Scientist: Which surface does this minibinder cover on its target, a low molecular weight protein-tyrosine-phosphatase from an unclassified Castellaniella?

Target sequence: MTPLILVLCTGNICRSPMAEALMRQALAARGVQAEVVSRGLAAPEGRAPHPHARATALAHGLPLSDDKRSAQVNPVELRQAVVVLVMEARQRQRVQQLHPEAGGKCFVLRHWEDGADIPDPLHEPAEVFAQQWPLMQASCALWVERLLQAGLLPAPEHPAPAGGAAGRPAP

Starting binder: QRRLSLRERLIFLERARRLFERLYKRYGGDYEKLYEAFRRRFARNYGVSAADLDRFFRFYYDLHRNQ

Here is the predicted structure of the unmutated complex.
């Protein structure tokens, strides 16, 4: 069994396709075997990623798959995922309401930083997508390190980046 | 079998996560009571080390404290 990381936004068109690519990049940088899937909480089925998301990903050398299509989140995937990552606190609350059994493993993408929402850029210019990319990239790298520390991912083949995971220690 | 496959480990850790959630509802952020209760229920488990369980506990405790 390969662990599953599930990444959600509302439509699975703008934010979560970019975060999916970035999570795969973060896993590959550590040589960690895991599956990444992105879905929507209220997705139109079968839509290609937003042109600005596609252009942003291409500019960073991580082109989104030509076959990527928006899809509604699946309860089976929610059960199987080791973690469910959302873009906004409101989306986390929605997962908790719709699927209480997954609520305890659902968190905002920026949790290990400031916990801020990544707002929907759907009607924004390309610069907003470009600005969101490095925020998502940093978050995905932190999530890989924290999931490794928790034993929720298989052993990495490559060493950690200098400085390691930047999580806040308890309590 | 003393060693868990990755699949068995993930199934075990999901059960441990659900236990953590129940205990967190009961004890809230009381770290010492929560940790004691969590570890007591796994005292006889030879499939996952004490160190691994501690890292797992700290991961979910940090996530809930930072909400």
């Amino acid at each position: 069994m390969t662990p599953l990381i599930l990444v959600l936004c509302t439509g699975n068109i703008c934010r979560s396709p970019m975060a999916e690519a970035l999570m795969r990049q973060a896993l590959a940088a550590r040589g960690v075997q895991a599956e990444v899937v992105s879905r929507g909480l209220a997705a139109p089925e079968g839509r290609a990623p937003h042109p600005h998301a596609r252009a942003t990903a291409l500019a960073h050398g991580l082109p989104l798959s030509d076959d990527k299509r928006s899809a509604q989140v699946n309860p089976v995937e929610l059960r199987q995922a080791v973690v469910v990552l959302v873009m906004e606190a409101r989306q986390r609350q929605r997962v908790q309401q719709l699927h209480p059994e997954a609520g305890g493993k659902c968190f905002v993408l920026r949790h290990w930083e400031d916990g801020a929402d990544i707002p929907d850029p759907l009607h924004e210019p390309a610069e907003v997508f470009a600005q969101q990319w490095p925020l998502m990239q940093a978050s995905c790298a932190l999530w890989v390190e924290r999931l490794l520390q928790a034993g929720l991912l298989p052993a990495p083949e490559h060493p950690a980046p200098a400085g390691g995971a930047a999580g806040r220690p308890a309590p | 079998q003393r060693r868990l496959s990755l699949r068995e480990r993930l199934i075990f850790l999901e059960r441990a996560r659900r236990l953590f959630e129940r205990l967190y509802k009961r004890y809230g952020g009381d770290y010492e009571k929560l940790y004691e209760a969590f570890r007591r229920r796994f005292a006889r488990n030879y499939g996952v080390s004490a160190a691994d369980l501690d890292r797992f506990f700290r991961f979910y405790y940090d996530l809930h404290r930072n909400q």

Colleague: A largely hydrophobic patch with loops around it. From binder helix 1, L6, L10 and L13 cover target M1, P3, L152 and P154, while binder R17 meets the target loop around G104. From helix 3, F59 and L63 settle among target residues including F107, W112, W143 and L152. Every structure here, like every gain, loss or tie, is computed rather than measured.

Scientist: How does the replacement H64Y fare?

Colleague: It outperforms the start in silico and becomes the baseline. On helix 3, histidine only grazes target G104. Tyrosine hydrogen-bonds to that glycine's backbone and rests against target F107, although binder R17 and E21 lose their packing with G104. The longer aromatic side chain probably bridges loop and strand better.

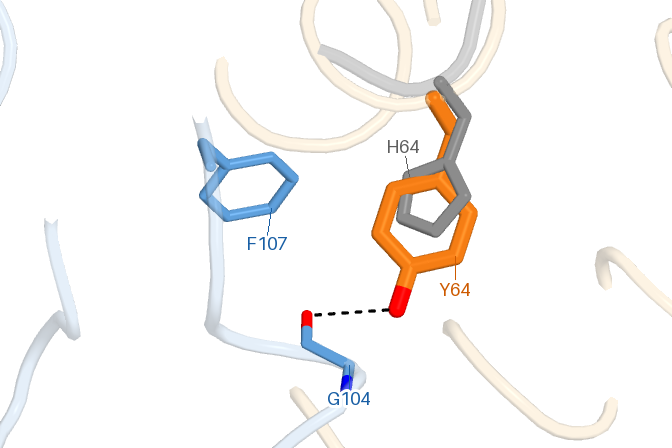
H64Y beside target G104 and F107, with the old side chain gray, the new one orange and target residues blue. Here and below, any dashes link polar atoms that lie close in one sampled model; a bond that most other predictions lack is treated as absent in the text.

Scientist: What about Y60R, one turn earlier?

Colleague: This candidate underperforms badly in silico. Y60 lies against target F107, and with arginine the binder has no reliable placement. Trading a ring for a charge may be costly on this nonpolar surface.

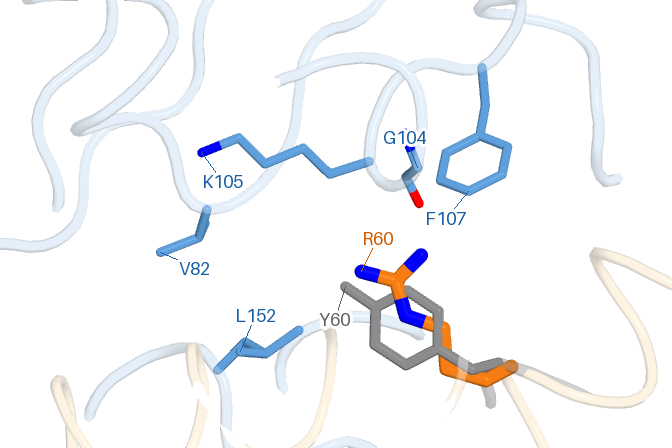
Y60R overlaid on the baseline pose, near target V82, G104, F107 and L152.

Scientist: And L63Y?

Colleague: It underperforms by a wide margin. Binder L63 nestles among target F107, H111, W112 and W143. No dependable pose emerges for tyrosine, which may be too bulky or polar for that aromatic pocket.

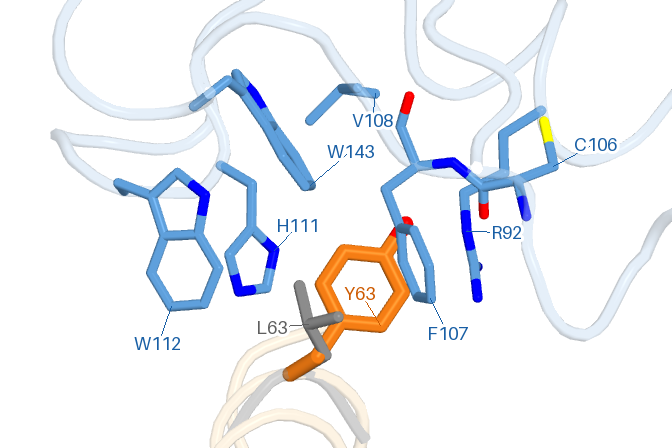
L63Y overlaid on the baseline pose, among target F107, H111, W112 and W143.

Scientist: Suppose two helix 3 replacements come together, Y60R/N66H?

Colleague: The pair greatly underperforms in silico. In the baseline, Y60 meets target F107 and N66 just brushes target H111, but the new contacts cannot be predicted reliably. Y60R does similar harm alone, so it could account for this.

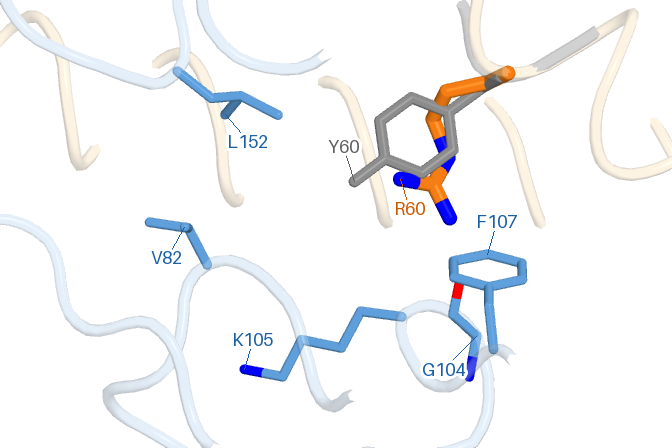
Y60R from this pair, overlaid on the baseline pose near target G104, K105 and F107.

Scientist: What does E14L do on helix 1?

Colleague: It makes the design underperform sharply. E14 has only a glancing contact with target K105, and the candidate's pose is uncertain. Losing a negative charge near lysine might matter, but the contacts don't explain so large a drop.

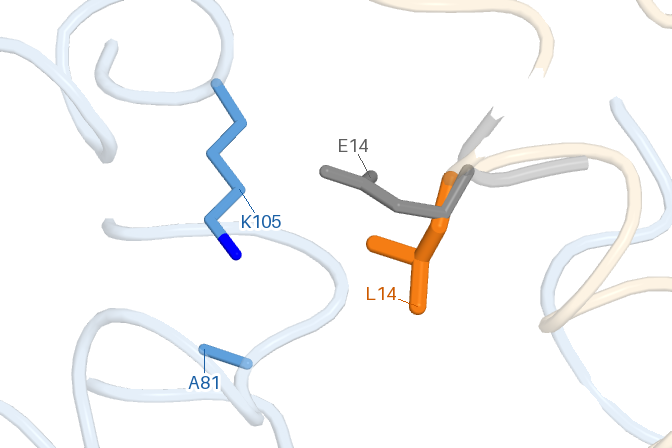
E14L overlaid on the baseline pose, beside target A81 and K105.

Scientist: How about N66H alone?

Colleague: It roughly ties in silico, so N66 stays. Either side chain merely skims target H111, which suggests that neither contributes much.

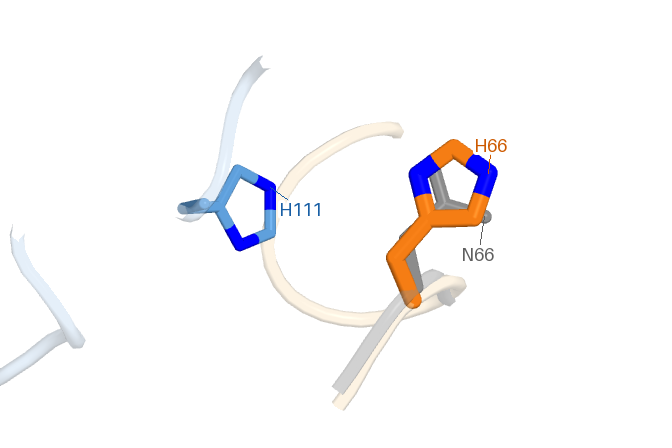
N66H next to target H111.

Scientist: And adding a hydroxyl with F59Y?

Colleague: That heavily underperforms the baseline. Binder F59 is surrounded by target W112, W143, R146, A150 and L152. The candidate has no trustworthy pose, but a hydroxyl there may lack room or a hydrogen-bond partner.

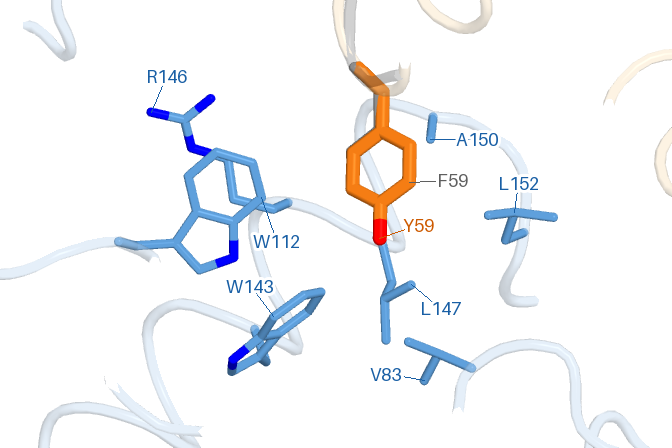
F59Y overlaid on the baseline pose, among target W112, W143, R146, A150 and L152.

Scientist: What happens with L13H/Y60R?

Colleague: In silico, it underperforms severely. H13 keeps leucine's contact with target L152 and adds a hydrogen bond to the backbone of target A150. R60 gives up target F107 and bonds to the target's G104 backbone, while binder Y64 loses its own bond there. Y60R is again a plausible cause, leaving histidine's effect unknown.

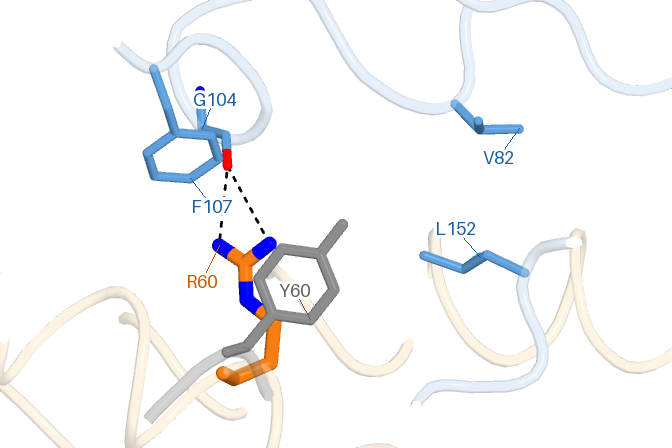
Y60R with target V82, G104, F107 and L152.

Scientist: How does E21M/Y64E compare?

Colleague: It underperforms by a long way. Binder E21 hardly reaches target G104, whereas Y64 bonds to it and leans on target F107. Losing tyrosine is a reasonable suspect, but the new pose is unresolved and neither replacement is isolated.

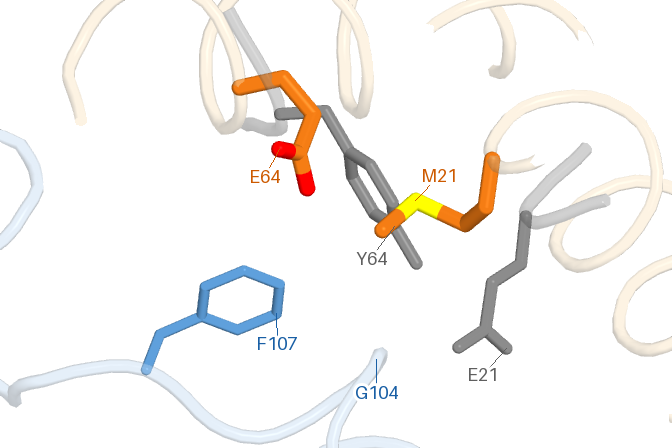
E21M/Y64E near target G104 and F107.

Scientist: What about two phenylalanines, L10F/Y60F?

Colleague: This candidate strongly underperforms in silico. On helix 1, F10 keeps target P3 and L152 and adds M1 and V82. On helix 3, however, F60 loses target F107, F59 loses target W143, and Y64 loses its backbone bond. Gains along one helix may not repay losses along the other, though either replacement could be responsible.

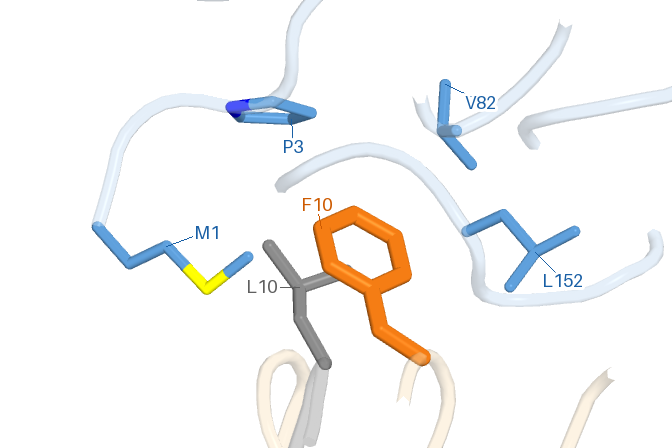
L10F among target M1, P3, V82 and L152.

Scientist: And R17H?

Colleague: It underperforms markedly. Arginine rests on target K105. Histidine keeps that, touches target A102 and G104, and bonds to the target's E101 backbone. Elsewhere, binder L10 loses target L152, and binder F59 loses target W112 and W143. The local gains may come at the expense of overall fit.

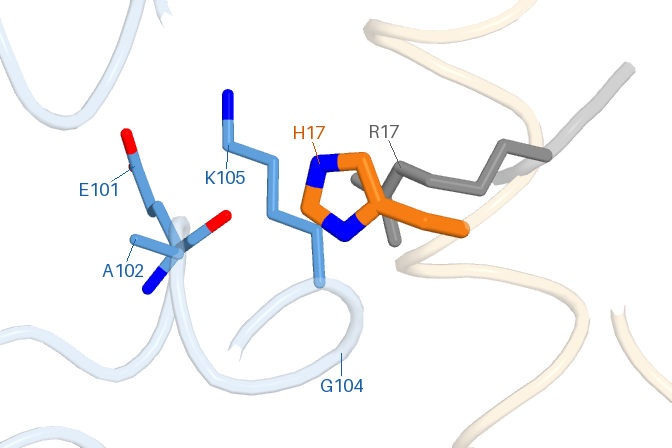
R17H beside target E101, A102, G104 and K105.

Scientist: What comes of L13H/R17A?

Colleague: It far outperforms the baseline in silico, and both replacements carry forward with H64Y. Where leucine meets only target L152, H13 also contacts target V82 and K105 and hydrogen-bonds to the V82 backbone. Position 17 moves from target K105 to G104, and binder L6 gains target L152 and L153.

Perhaps alanine makes room for histidine beside K105, but the credit belongs to the pair. Binder Y60 loses target F107, and binder F59 again loses both target tryptophans, so that loss alone cannot explain the R17H result.

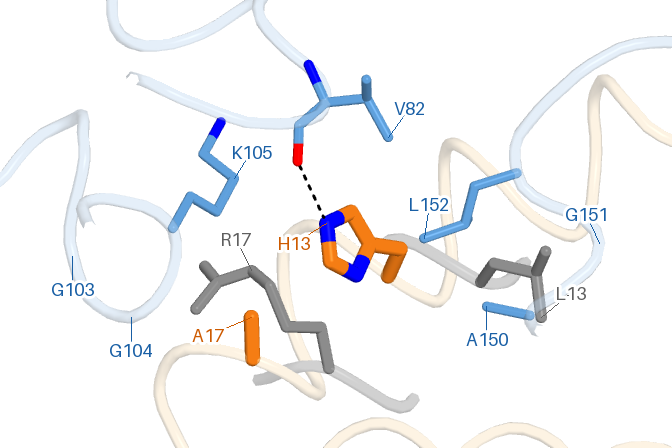
L13H/R17A with target V82, G104, K105 and L152.

Scientist: From that baseline, how does R58E/L63K do?

Colleague: It underperforms drastically. Binder R58 touches target P169, while L63 fills the aromatic pocket and makes a backbone hydrogen bond with target H111. The candidate cannot be placed with confidence, but burying lysine's charge in that pocket is probably expensive.

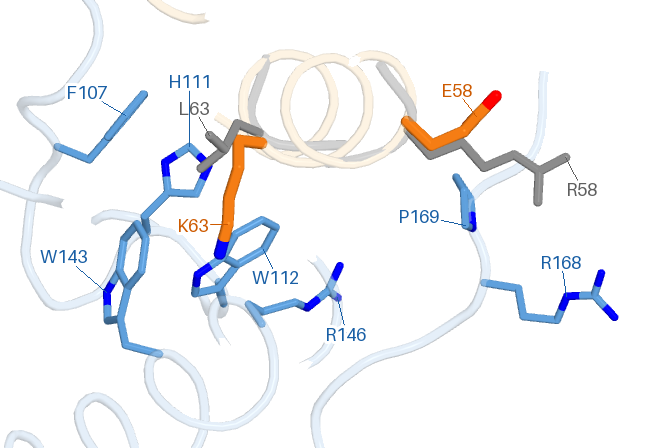
R58E/L63K overlaid on the baseline pose, near target F107, H111, W112, W143 and P169.

Scientist: And L6Y/E14P, both on helix 1?

Colleague: Together they underperform by a large margin in silico. Y6 keeps leucine's contacts with target L152, L153 and P154, adding target P3 and a bond to the L152 backbone. E14 grazes target R79, whereas P14 has no lasting partner. Binder H13 also loses target K105, and binder R18 its bond to the target's P100 backbone. Proline may distort the helix, though its effect isn't isolated.

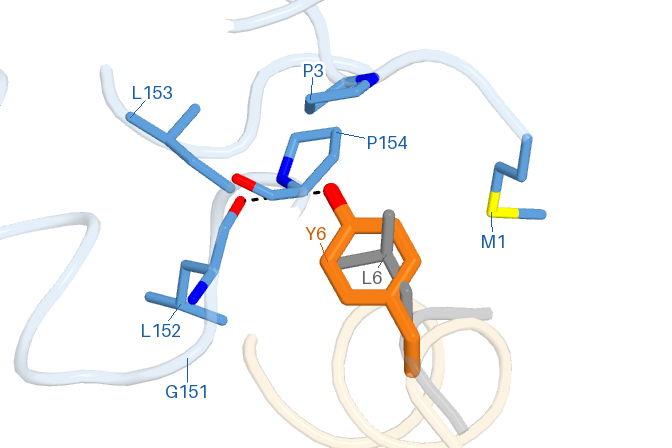
L6Y beside target P3, L152, L153 and P154.

Scientist: What does R58E do by itself?

Colleague: It performs about level with the baseline, which keeps R58. Glutamate drops the contact with target P169 at little apparent cost. That points to L63K as the damaging part of the earlier pair.

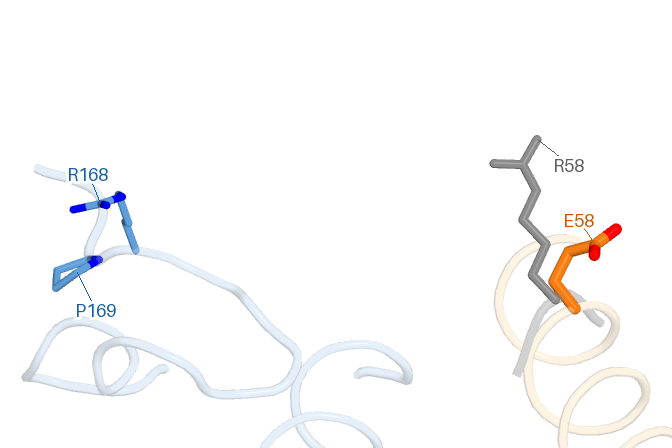
R58E near target R168 and P169.

Scientist: How about A17L/R55E?

Colleague: The candidate greatly underperforms in silico. L17 keeps target G104 and reaches K105, which binder H13 then loses. On helix 3, R55 bonds to the backbones of target L148 and Q149 and touches A150, while E55 holds nothing steadily. Leucine may crowd histidine, and glutamate cannot donate hydrogen bonds to carbonyls at a helix end, but the two effects are not separated.

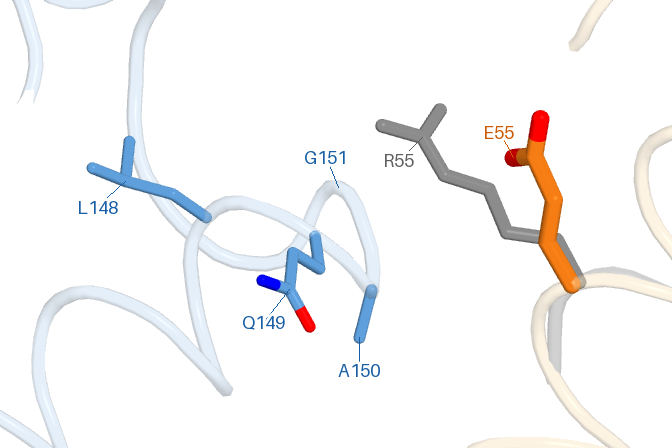
R55E beside target L148, Q149, A150 and G151.

Scientist: Which design is best overall?

Colleague: The one carrying L13H/R17A/H64Y, which far outperforms the start in silico and has a confidently predicted interface. In it, binder Y64 still rests on target F107, while binder E21 supplies the bond to the target's G104 backbone.

Final binder: QRRLSLRERLIFHERAARLFERLYKRYGGDYEKLYEAFRRRFARNYGVSAADLDRFFRFYYDLYRNQ

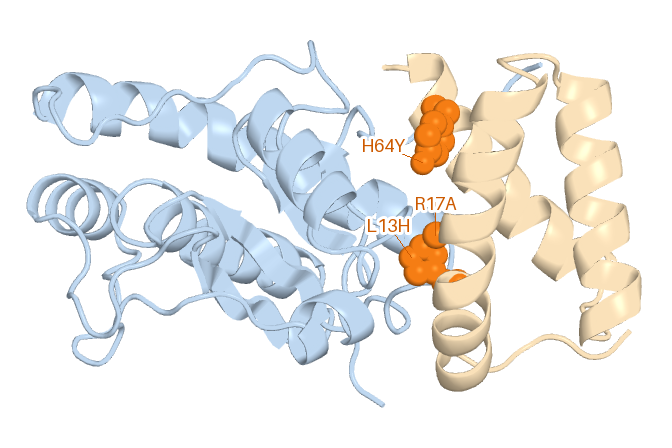
The final complex, with the target pale blue, the binder pale orange and the L13H/R17A/H64Y side chains as orange spheres.

Scientist: So what does this target want from a binder?

Colleague: The predictions favor closely fitted nonpolar side chains, bordered by hydrogen bonds to the target backbone. On binder helix 3, that means leucine at 63 in the aromatic pocket, phenylalanine at 59, tyrosines at 60 and 64, and probably arginine at 55. On helix 1, they favor keeping leucines at 6 and 10 near target L152, retaining E14, and pairing a hydrogen-bonding histidine at 13 with a small alanine at 17.

Binder positions 58 and 66 tolerate the replacements tried. The predictions disfavor tyrosine at 59 or 63, arginine at 60, leucine at 14 and histidine at 17, and probably also a charge at 63 or proline within helix 1.